A surface that sets lysines and arginines beside hydrophobic side chains poses a twofold problem. A binder must replace the water it strips from the charges and also fit the shape of the nonpolar groups. The target here, a DUF4268 domain-containing protein from Bacteroidota, offers such a surface, and the binder is an antibody Fv. All structures and binding outcomes described here come from computation rather than measurement.

Target sequence: MEFWTRFKDKLALTRKINSLQTPRPQYWYDISLGKSYFTLSNICNTEQNTVGIRVYVGNKIAPVVFPYLENRKEEIEDLIGLPLQWDPNPDNRDKIILLAHSTDFDDKILVDEALNWLVDYTIKFREVFSRIIREMRITNIE

Starting design: VH: EVKLEESGGGLVQPGGSMKLSCAASGFDFPYQDMDWVRQSPEKGLEWVAEIKNSHQNYATNYAESVKGRFTISRDDSRSVVYLQMNNLKPEDTGIYYCTGGGFEYWGQGTTLTVSS VL: DIVLTQSPASLAVSLGQRATISCRASESVVLFVFSLLNWFQQKAGQPPKFLIYAAVRLASGVPARFSGSGSGTDFSLIIHPVEEDDTAVYFCQQMVGDDMTFGGGTKLEIK

Predicted complex (target, then binder):
């Protein structure tokens, strides 16, 4: 709860995302990509000392949308500036694209770094994936 | 093996209420969006409601014909989906199927009859 | 609501021959670049069985004699060669509209 409140406050100060949900006591925090088929999720795992950001692709569209995104993998990773984990849980019907970052939740300096990292990449993921979602809408049937 | 088993159907008078349940096993239920679809001779197959999983905050959607009367809900710890149906009408009569996995998996259905 | 019209309402096909079932949408069922159209098989006394998704893609475990074609508004389910076990009603479904509507069904009988 405190981590997500700090994350929301830092993200709000950037003025890059206009609609932020109220934090809840859970290991993720969702930020809208403007479409019901996609969710940008922030992950905090205090037991494994990791934070992360993922694009979630819902059950009904994942079988068609996820291969489309995979075909653009190199482009997406170039725009993000880092390699990403594609479908790390292959048995799941919903699909994710994940970027993880190690931290230490007992170290205040490393937690502050993790928060800043998460804010920076949340903004970048939203910018990149919002563009790709817009491009999907204007492409004709192949 | 994925199994979906509906229960709670029966005979009810117009204006009455009924609650359907769907017990799921054989897949990772907390990662599934779940739907109800009904079937009648007059209207064929008709989508009724959707409930998304926790990653989308259990968001719900309803067919216009049931909005305000039906409520879909879920209990992830018990792997159960519910459909609370109020102010029932004769046109709600049919077989109600629980479905998941983007309509890949279906239960056997439970019959609701709304008649006086 | 997007209306799906199936044709024919019923057909009888000789064993080993080709069956073609049509589904026509009242408006495009394309989301992004995908035709979000499913096909289901329903045998008497059973729930629908998932056959085809995204208009052309076979669901897991479905025999290769089933195939889908079409895009936009005009779609076909093709069964070749037909087998006796294929006697059923076949439904199309779109997932583009908020209403996720189904077609009226096509009854297939094997002679």
């Amino acid at each position: 709860m405190e981590f997500w409140t700090r994350f929301k406050d830092k993200l709000a100060l950037t003025r890059k995302i206009n609609s932020l949900q109220t934090p809840r006591p859970q290991y993720w925090y969702d930020i809208s990509l403007g479409k019901s088929y996609f969710t940008l999720s922030n992950i905090c795992n205090t037991e494994q000392n990791t934070v992360g950001i993922r694009v979630y692709v819902g059950n009904k569209i994942a079988p068609v949308v996820f291969p489309y995104l995979e075909n653009r993998k190199e482009e997406i990773e170039d725009l993000i500036g880092l390699p990403l984990q594609w479908d790390p849980n292959p048995d799941n019907r919903d699909k994710i694209i994940l970027l993880a970052h190690s931290t230490d939740f007992d170290d205040k300096i490393l937690v502050d770094e993790a928060l800043n990292w998460l804010v920076d990449y949340t903004i970048k993921f939203r910018e990149v994936f919002s563009r790709i979602i817009r491009e999907m809408r204007i492409t004709n049937i192949e | 093996e994925v199994k979906l088993e509906e229960s709670g159907g029966g005979l009810v008078q117009p204006g009455g209420s009924m609650k359907l349940s769907c017990a799921a096993s054989g897949f990772d239920f907390p990662y599934q969006d779940m739907d109800w679809v009904r079937q009648s001779p007059e209207k064929g197959l008709e989508w009724v409601a959707e409930i998304k999983n926790s990653h989308q905050n259990y968001a719900t959607n309803y067919a216009e014909s049931v909005k305000g009367r039906f409520t879909i809900s879920r209990d992830d710890s018990r792997s159960v989906v519910y459909l609370q149906m109020n102010n029932l009408k004769p046109e709600d009569t049919g077989i109600y199927y629980c479905t998941g996995g983007g309509f890949e998996y279906w239960g056997q259905g439970t019959t609701l009859t709304v008649s006086s | 609501d997007i209306v799906l019209t199936q044709s024919p309402a019923s057909l009888a096909v000789s064993l080993g021959q080709r069956a073609t079932i049509s589904c026509r949408a009242s408006e495009s069922v394309v989301l992004f670049v995908f035709s979000l159209l499913n096909w289901f098989q329903q045998k008497a006394g059973q729930p629908p069985k998932f056959l085809i998704y995204a208009a052309v893609r076979l669901a897991s475990g479905v025999p290769a004699r089933f195939s889908g074609s079409g895009s936009g508004t005009d779609f076909s389910l093709i069964i070749h060669p037909v087998e006796e076990d294929d006697t059923a009603v076949y439904f199309c479904q779109q997932m583009v509209g908020d209403d996720m509507t189904f077609g009226g069904g096509t009854k297939l009988e094997i002679k």

Numbering is sequential along each chain, and binder residues are marked VH or VL. In the starting model, VH D35 and VH E50 form salt bridges with target K60, and VH E104 pairs with target R93. CDR-H2 lies against the target's strands, and CDR-L1 against its helices. Each step makes one edit to the running best.

## Step 1: VL R57G

With VL R57G, in CDR-L2, the design is expected to bind about as well as the start. The arginine hydrogen-bonds to the backbone of target P63 and rests on V64, whereas glycine makes no lasting contact. New packing by VL V33 and VL F34 around target M136, R137 and I141 may offset the loss. The start remains the running best.

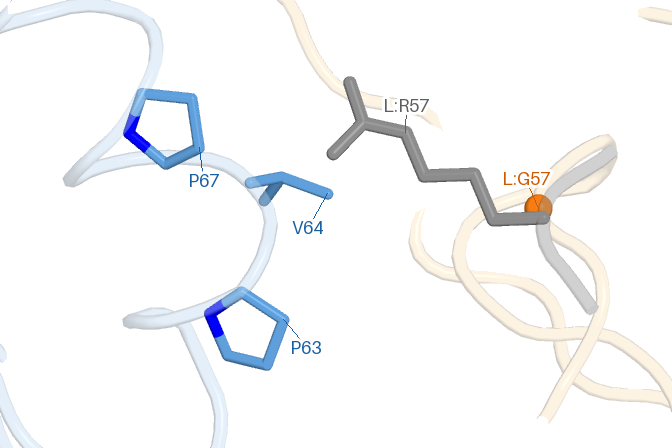
VL R57G near target P63, V64 and P67, with the old side chain in gray, the new in orange and target residues in blue. These views use one predicted model apiece and draw its polar contacts as dashes; the text counts only contacts that most of the models share.

## Step 2: VH N53P

VH N53P, in CDR-H2, is expected to give a stronger binder. Asparagine hydrogen-bonds to target Y56, which proline only grazes. Elsewhere, VH D28 gains a hydrogen bond to the backbone of target R93, and VH D33 a salt bridge with K60, although the like-charged VH K52 also draws near that lysine. Proline restricts the backbone and may favor a loop shape that serves these other contacts. The edit is carried forward.

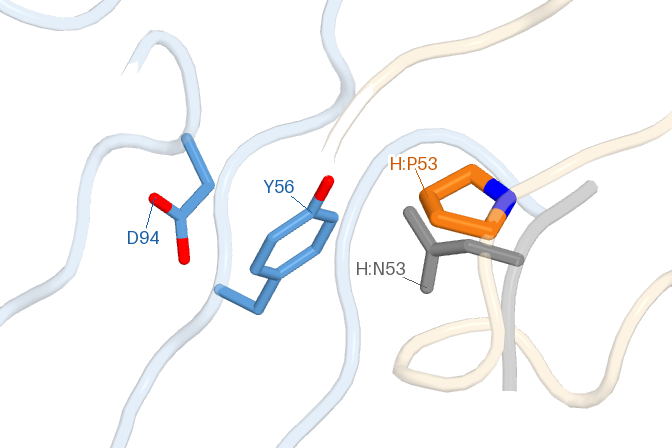
VH N53P beside target Y56 and D94.

## Step 3: VH Q56E

The CDR-H2 edit VH Q56E leaves predicted binding about level. Glutamate still lies against target Y56, but it lacks the amide NH₂ with which glutamine can donate a hydrogen bond to the backbone of S36. VL V33 gains a backbone hydrogen bond with target M136, perhaps in compensation. The running best keeps glutamine.

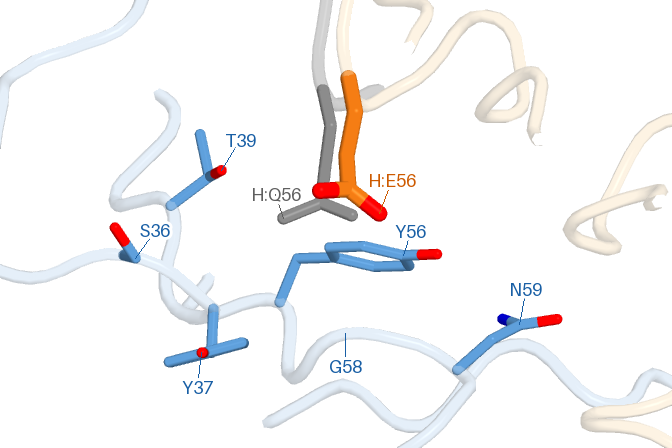
VH Q56E among target S36, T39 and Y56.

## Step 4: VL F32L

After VL F32L, in CDR-L1, the design is expected to be neither a stronger nor a weaker binder. Phenylalanine covers target F38, V65, I133, M136 and R137, while the smaller leucine reaches only F38 and M136. The contacts do not explain why this costs so little. Phenylalanine stays.

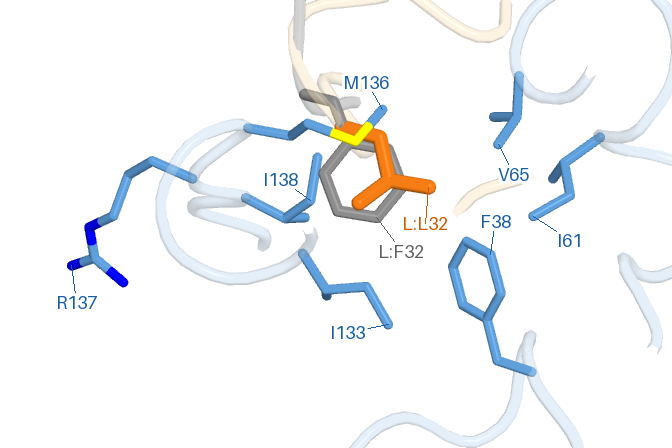
VL F32L facing target F38, V65, I133, M136 and R137.

## Step 5: VH H55G

A stronger binder is expected from VH H55G, in CDR-H2. Histidine lies against target R54 and Y56. Glycine gives up that packing and hydrogen-bonds to R54 through its backbone. Removing the ring plausibly lets the main chain approach the arginine, whose guanidinium is a good donor to a carbonyl oxygen. This design becomes the running best.

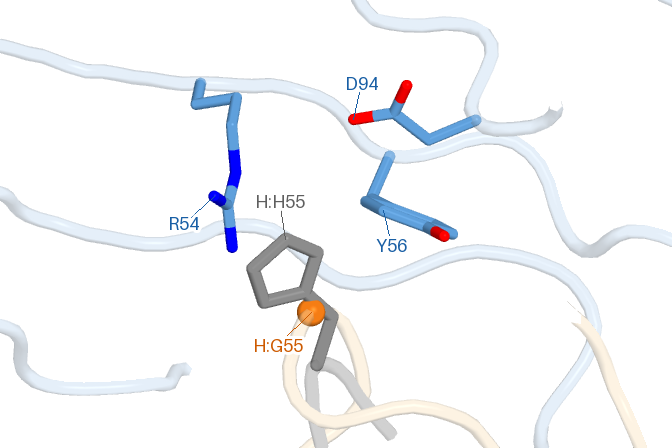
VH H55G next to target R54 and Y56.

## Step 6: VH P53V

VH P53V is expected to make a weaker binder. Valine sits more fully against target Y56 than proline does, and further contacts appear at target S36 and V65. Both asparagine and valine thus engage Y56 more than proline and fare worse, which suggests that this position matters chiefly for loop shape. Proline is retained.

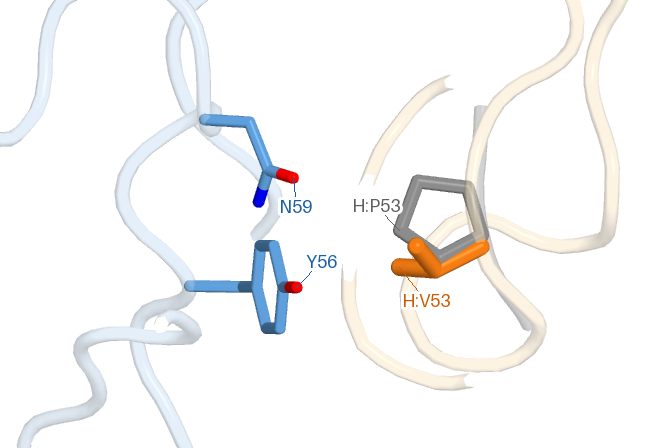
VH P53V near target Y56 and N59.

## Step 7: VL V30M

Predicted binding is essentially unchanged by VL V30M, in CDR-L1. Neither valine nor the longer methionine holds a contact with the target, so the added reach appears to go unused. The edit is set aside.

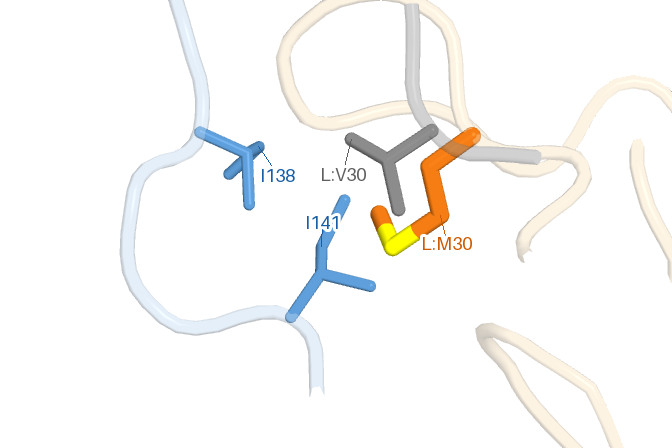
VL V30M, with target I138 and I141.

## Step 8: VH Y31S

The design carrying VH Y31S, in CDR-H1, is expected to be a stronger binder. Tyrosine lies against target N92 and D94. Serine preserves the backbone hydrogen bond to N59, nestles against N92 and R93, and hydrogen-bonds to the R93 backbone. VH D28 loses its bond to that backbone, but VH Q32 gains one to R93. A small polar side chain seems to fit this polar loop more closely than an aromatic ring. Serine joins the running best.

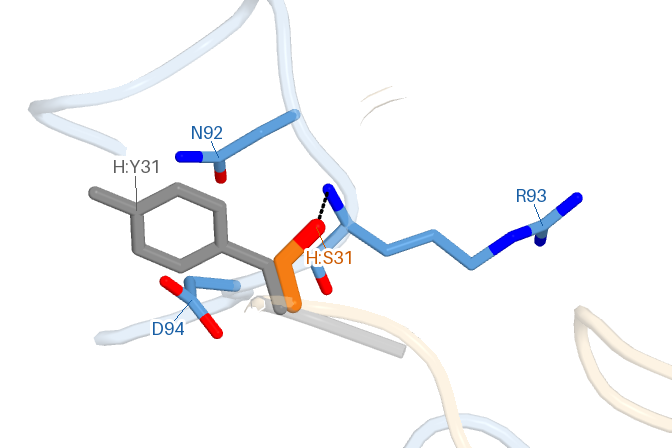
VH Y31S against target N92, R93 and D94.

## Step 9: VL F32L

Made on the present running best, VL F32L is expected to give a much weaker binder. Phenylalanine now spans target Y37, F38, I61, V65, I133, M136 and R137, of which leucine keeps only F38, M136 and R137. Contacts with target S36, Y68 and R93 also lapse elsewhere. The edit was neutral in step 4, so the current pose may depend more on the ring filling this largely hydrophobic patch. Phenylalanine remains.

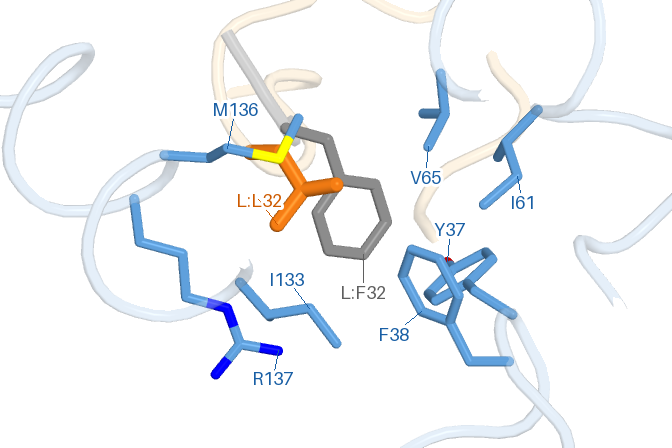
VL F32L amid target Y37, F38, I61, V65, I133, M136 and R137.

## Step 10: VL G97L

From VL G97L, in CDR-L3, a far weaker binder is expected. Glycine makes a backbone hydrogen bond to target K35. Leucine instead bonds through its backbone to Y37 and leans on that residue, while CDR-H1 loses contacts with target N92 and R93. The larger residue seems to shift the whole pose, buying a local contact at the expense of distant ones. The edit is dropped.

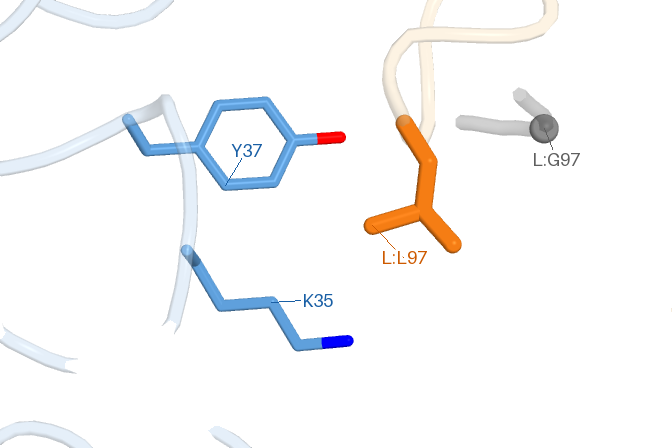
VL G97L near target K35 and Y37, with the old binder superposed on the new pose.

## Step 11: VH Q56E

In the current background, VH Q56E is expected to yield a much weaker binder. Glutamine now hydrogen-bonds to target T39 as well as to the S36 backbone, and lies against S36 and Y56. Glutamate retains only the Y56 contact, and CDR-L1 loses touch with target I61 and Y68. The amide appears to be more tightly enmeshed than in step 3, making a charged group that cannot donate hydrogen bonds costlier. Glutamine is kept.

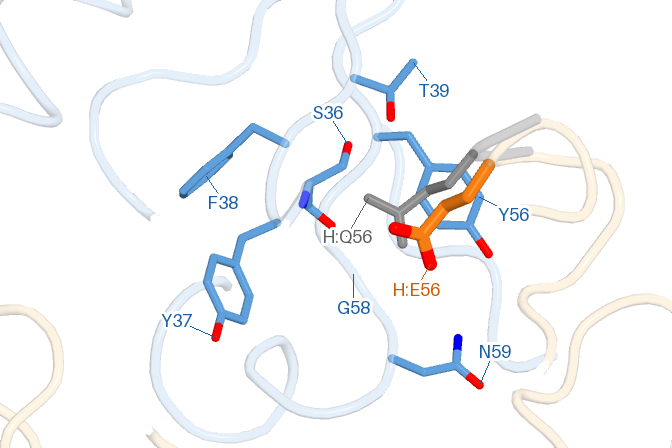
VH Q56E beside target S36, T39 and Y56.

## Step 12: VH E50W

VH E50W, in CDR-H2, is expected to be a far weaker binder. Glutamate forms a salt bridge with target K60. With tryptophan the complex cannot be modelled reliably, so no new contacts can be assigned. Lost charge pairing and added bulk could both contribute. The running best is unchanged.

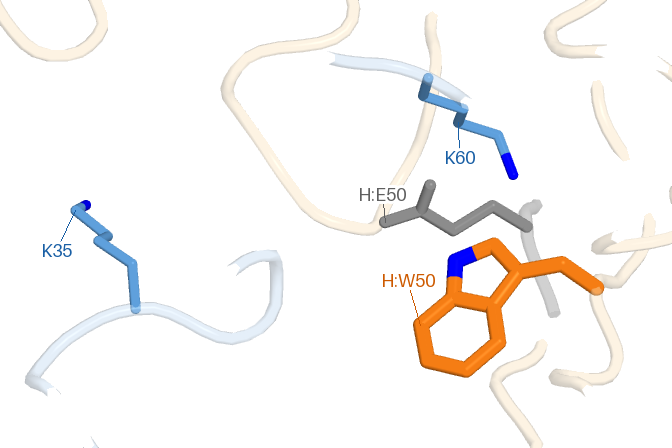
VH E50W, with target K35 and K60.

## Step 13: VL D98E

With VL D98E, in CDR-L3, expected binding hardly moves. Aspartate and glutamate both merely brush target K35, so lengthening the acid produces no steady salt bridge. Aspartate stays.

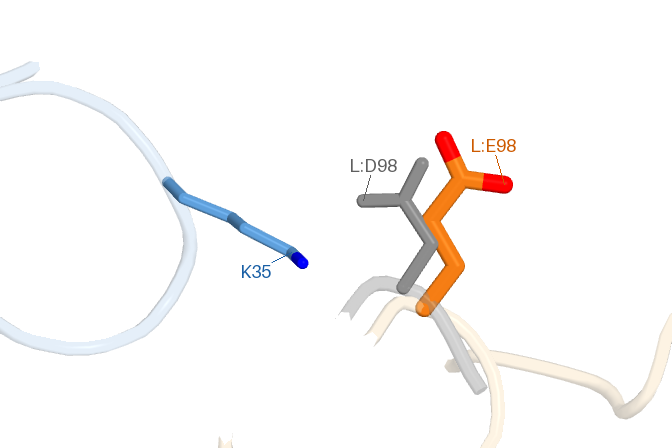
VL D98E near target K35.

## Step 14: VL G97F

The edit VL G97F is expected to produce a much weaker binder. The backbone hydrogen bond to target K35 disappears, and phenylalanine finds no stable contact in return. VH contacts with target S36, N92 and R93 are lost too. Together with step 10, this suggests that the position has little room or needs the backbone freedom of glycine, which is retained.

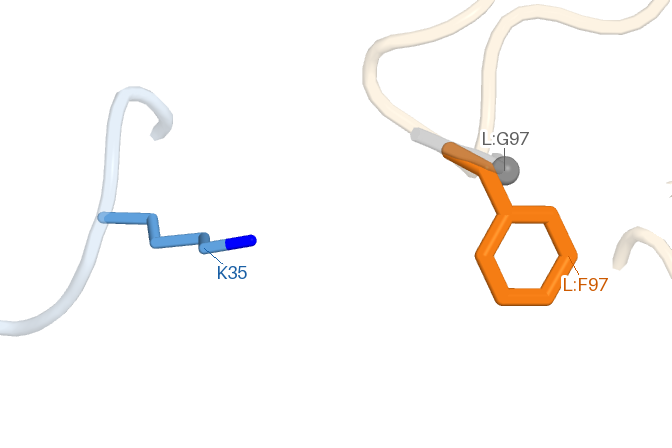
VL G97F beside target K35.

## Step 15: VH Y105Q

VH Y105Q, in CDR-H3, is expected to bind much as the running best does. Tyrosine only skims target R93, and glutamine makes no persistent contact. The hydrogen bond from VH Q32 to R93 also goes, without evident cost. The edit is not adopted.

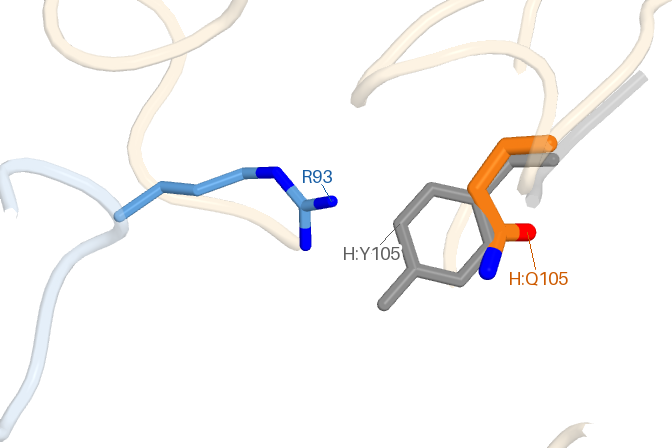
VH Y105Q near target R93.

## What the target asks of a binder

The best design overall comes from step 8 and carries VH Y31S, N53P and H55G. It is expected to be a much stronger binder than the start, and its interface is modelled with confidence.

Final design: VH: EVKLEESGGGLVQPGGSMKLSCAASGFDFPSQDMDWVRQSPEKGLEWVAEIKPSGQNYATNYAESVKGRFTISRDDSRSVVYLQMNNLKPEDTGIYYCTGGGFEYWGQGTTLTVSS VL: DIVLTQSPASLAVSLGQRATISCRASESVVLFVFSLLNWFQQKAGQPPKFLIYAAVRLASGVPARFSGSGSGTDFSLIIHPVEEDDTAVYFCQQMVGDDMTFGGGTKLEIK

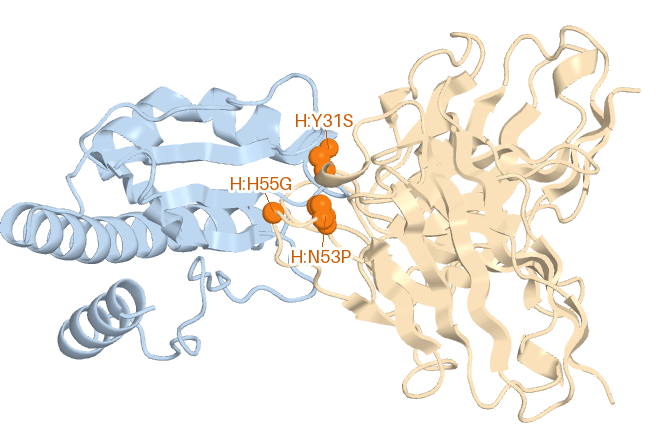
The final complex, with the target in pale blue, the binder in pale orange and side chains that differ from the start as orange spheres.

The predictions favor a binder that meets the target's charges with acids. VH D33, D35 and E50 surround target K60, and VH E104 pairs with R93, although only VH E50 was tested. The helical face calls for hydrophobic side chains, with an aromatic ring at VL 32 and the untested VL V33 and F34 covering target V64, V65, Y68 and M136.

Against the target's loops and strands, the predictions favor compact residues and well-placed hydrogen bonds: serine at VH 31, proline at VH 53, glycine at VH 55 and VL 97, and a neutral amide at VH 56. VL 30, 57 and 98 and VH 105 tolerate the replacements tried.

The edits to avoid are bulky residues at VL 97, tryptophan at VH 50, valine at VH 53 and, in the final interface, glutamate at VH 56 or leucine at VL 32. Those last two are neutral in an earlier design, so a predicted tolerance needs rechecking whenever the interface changes.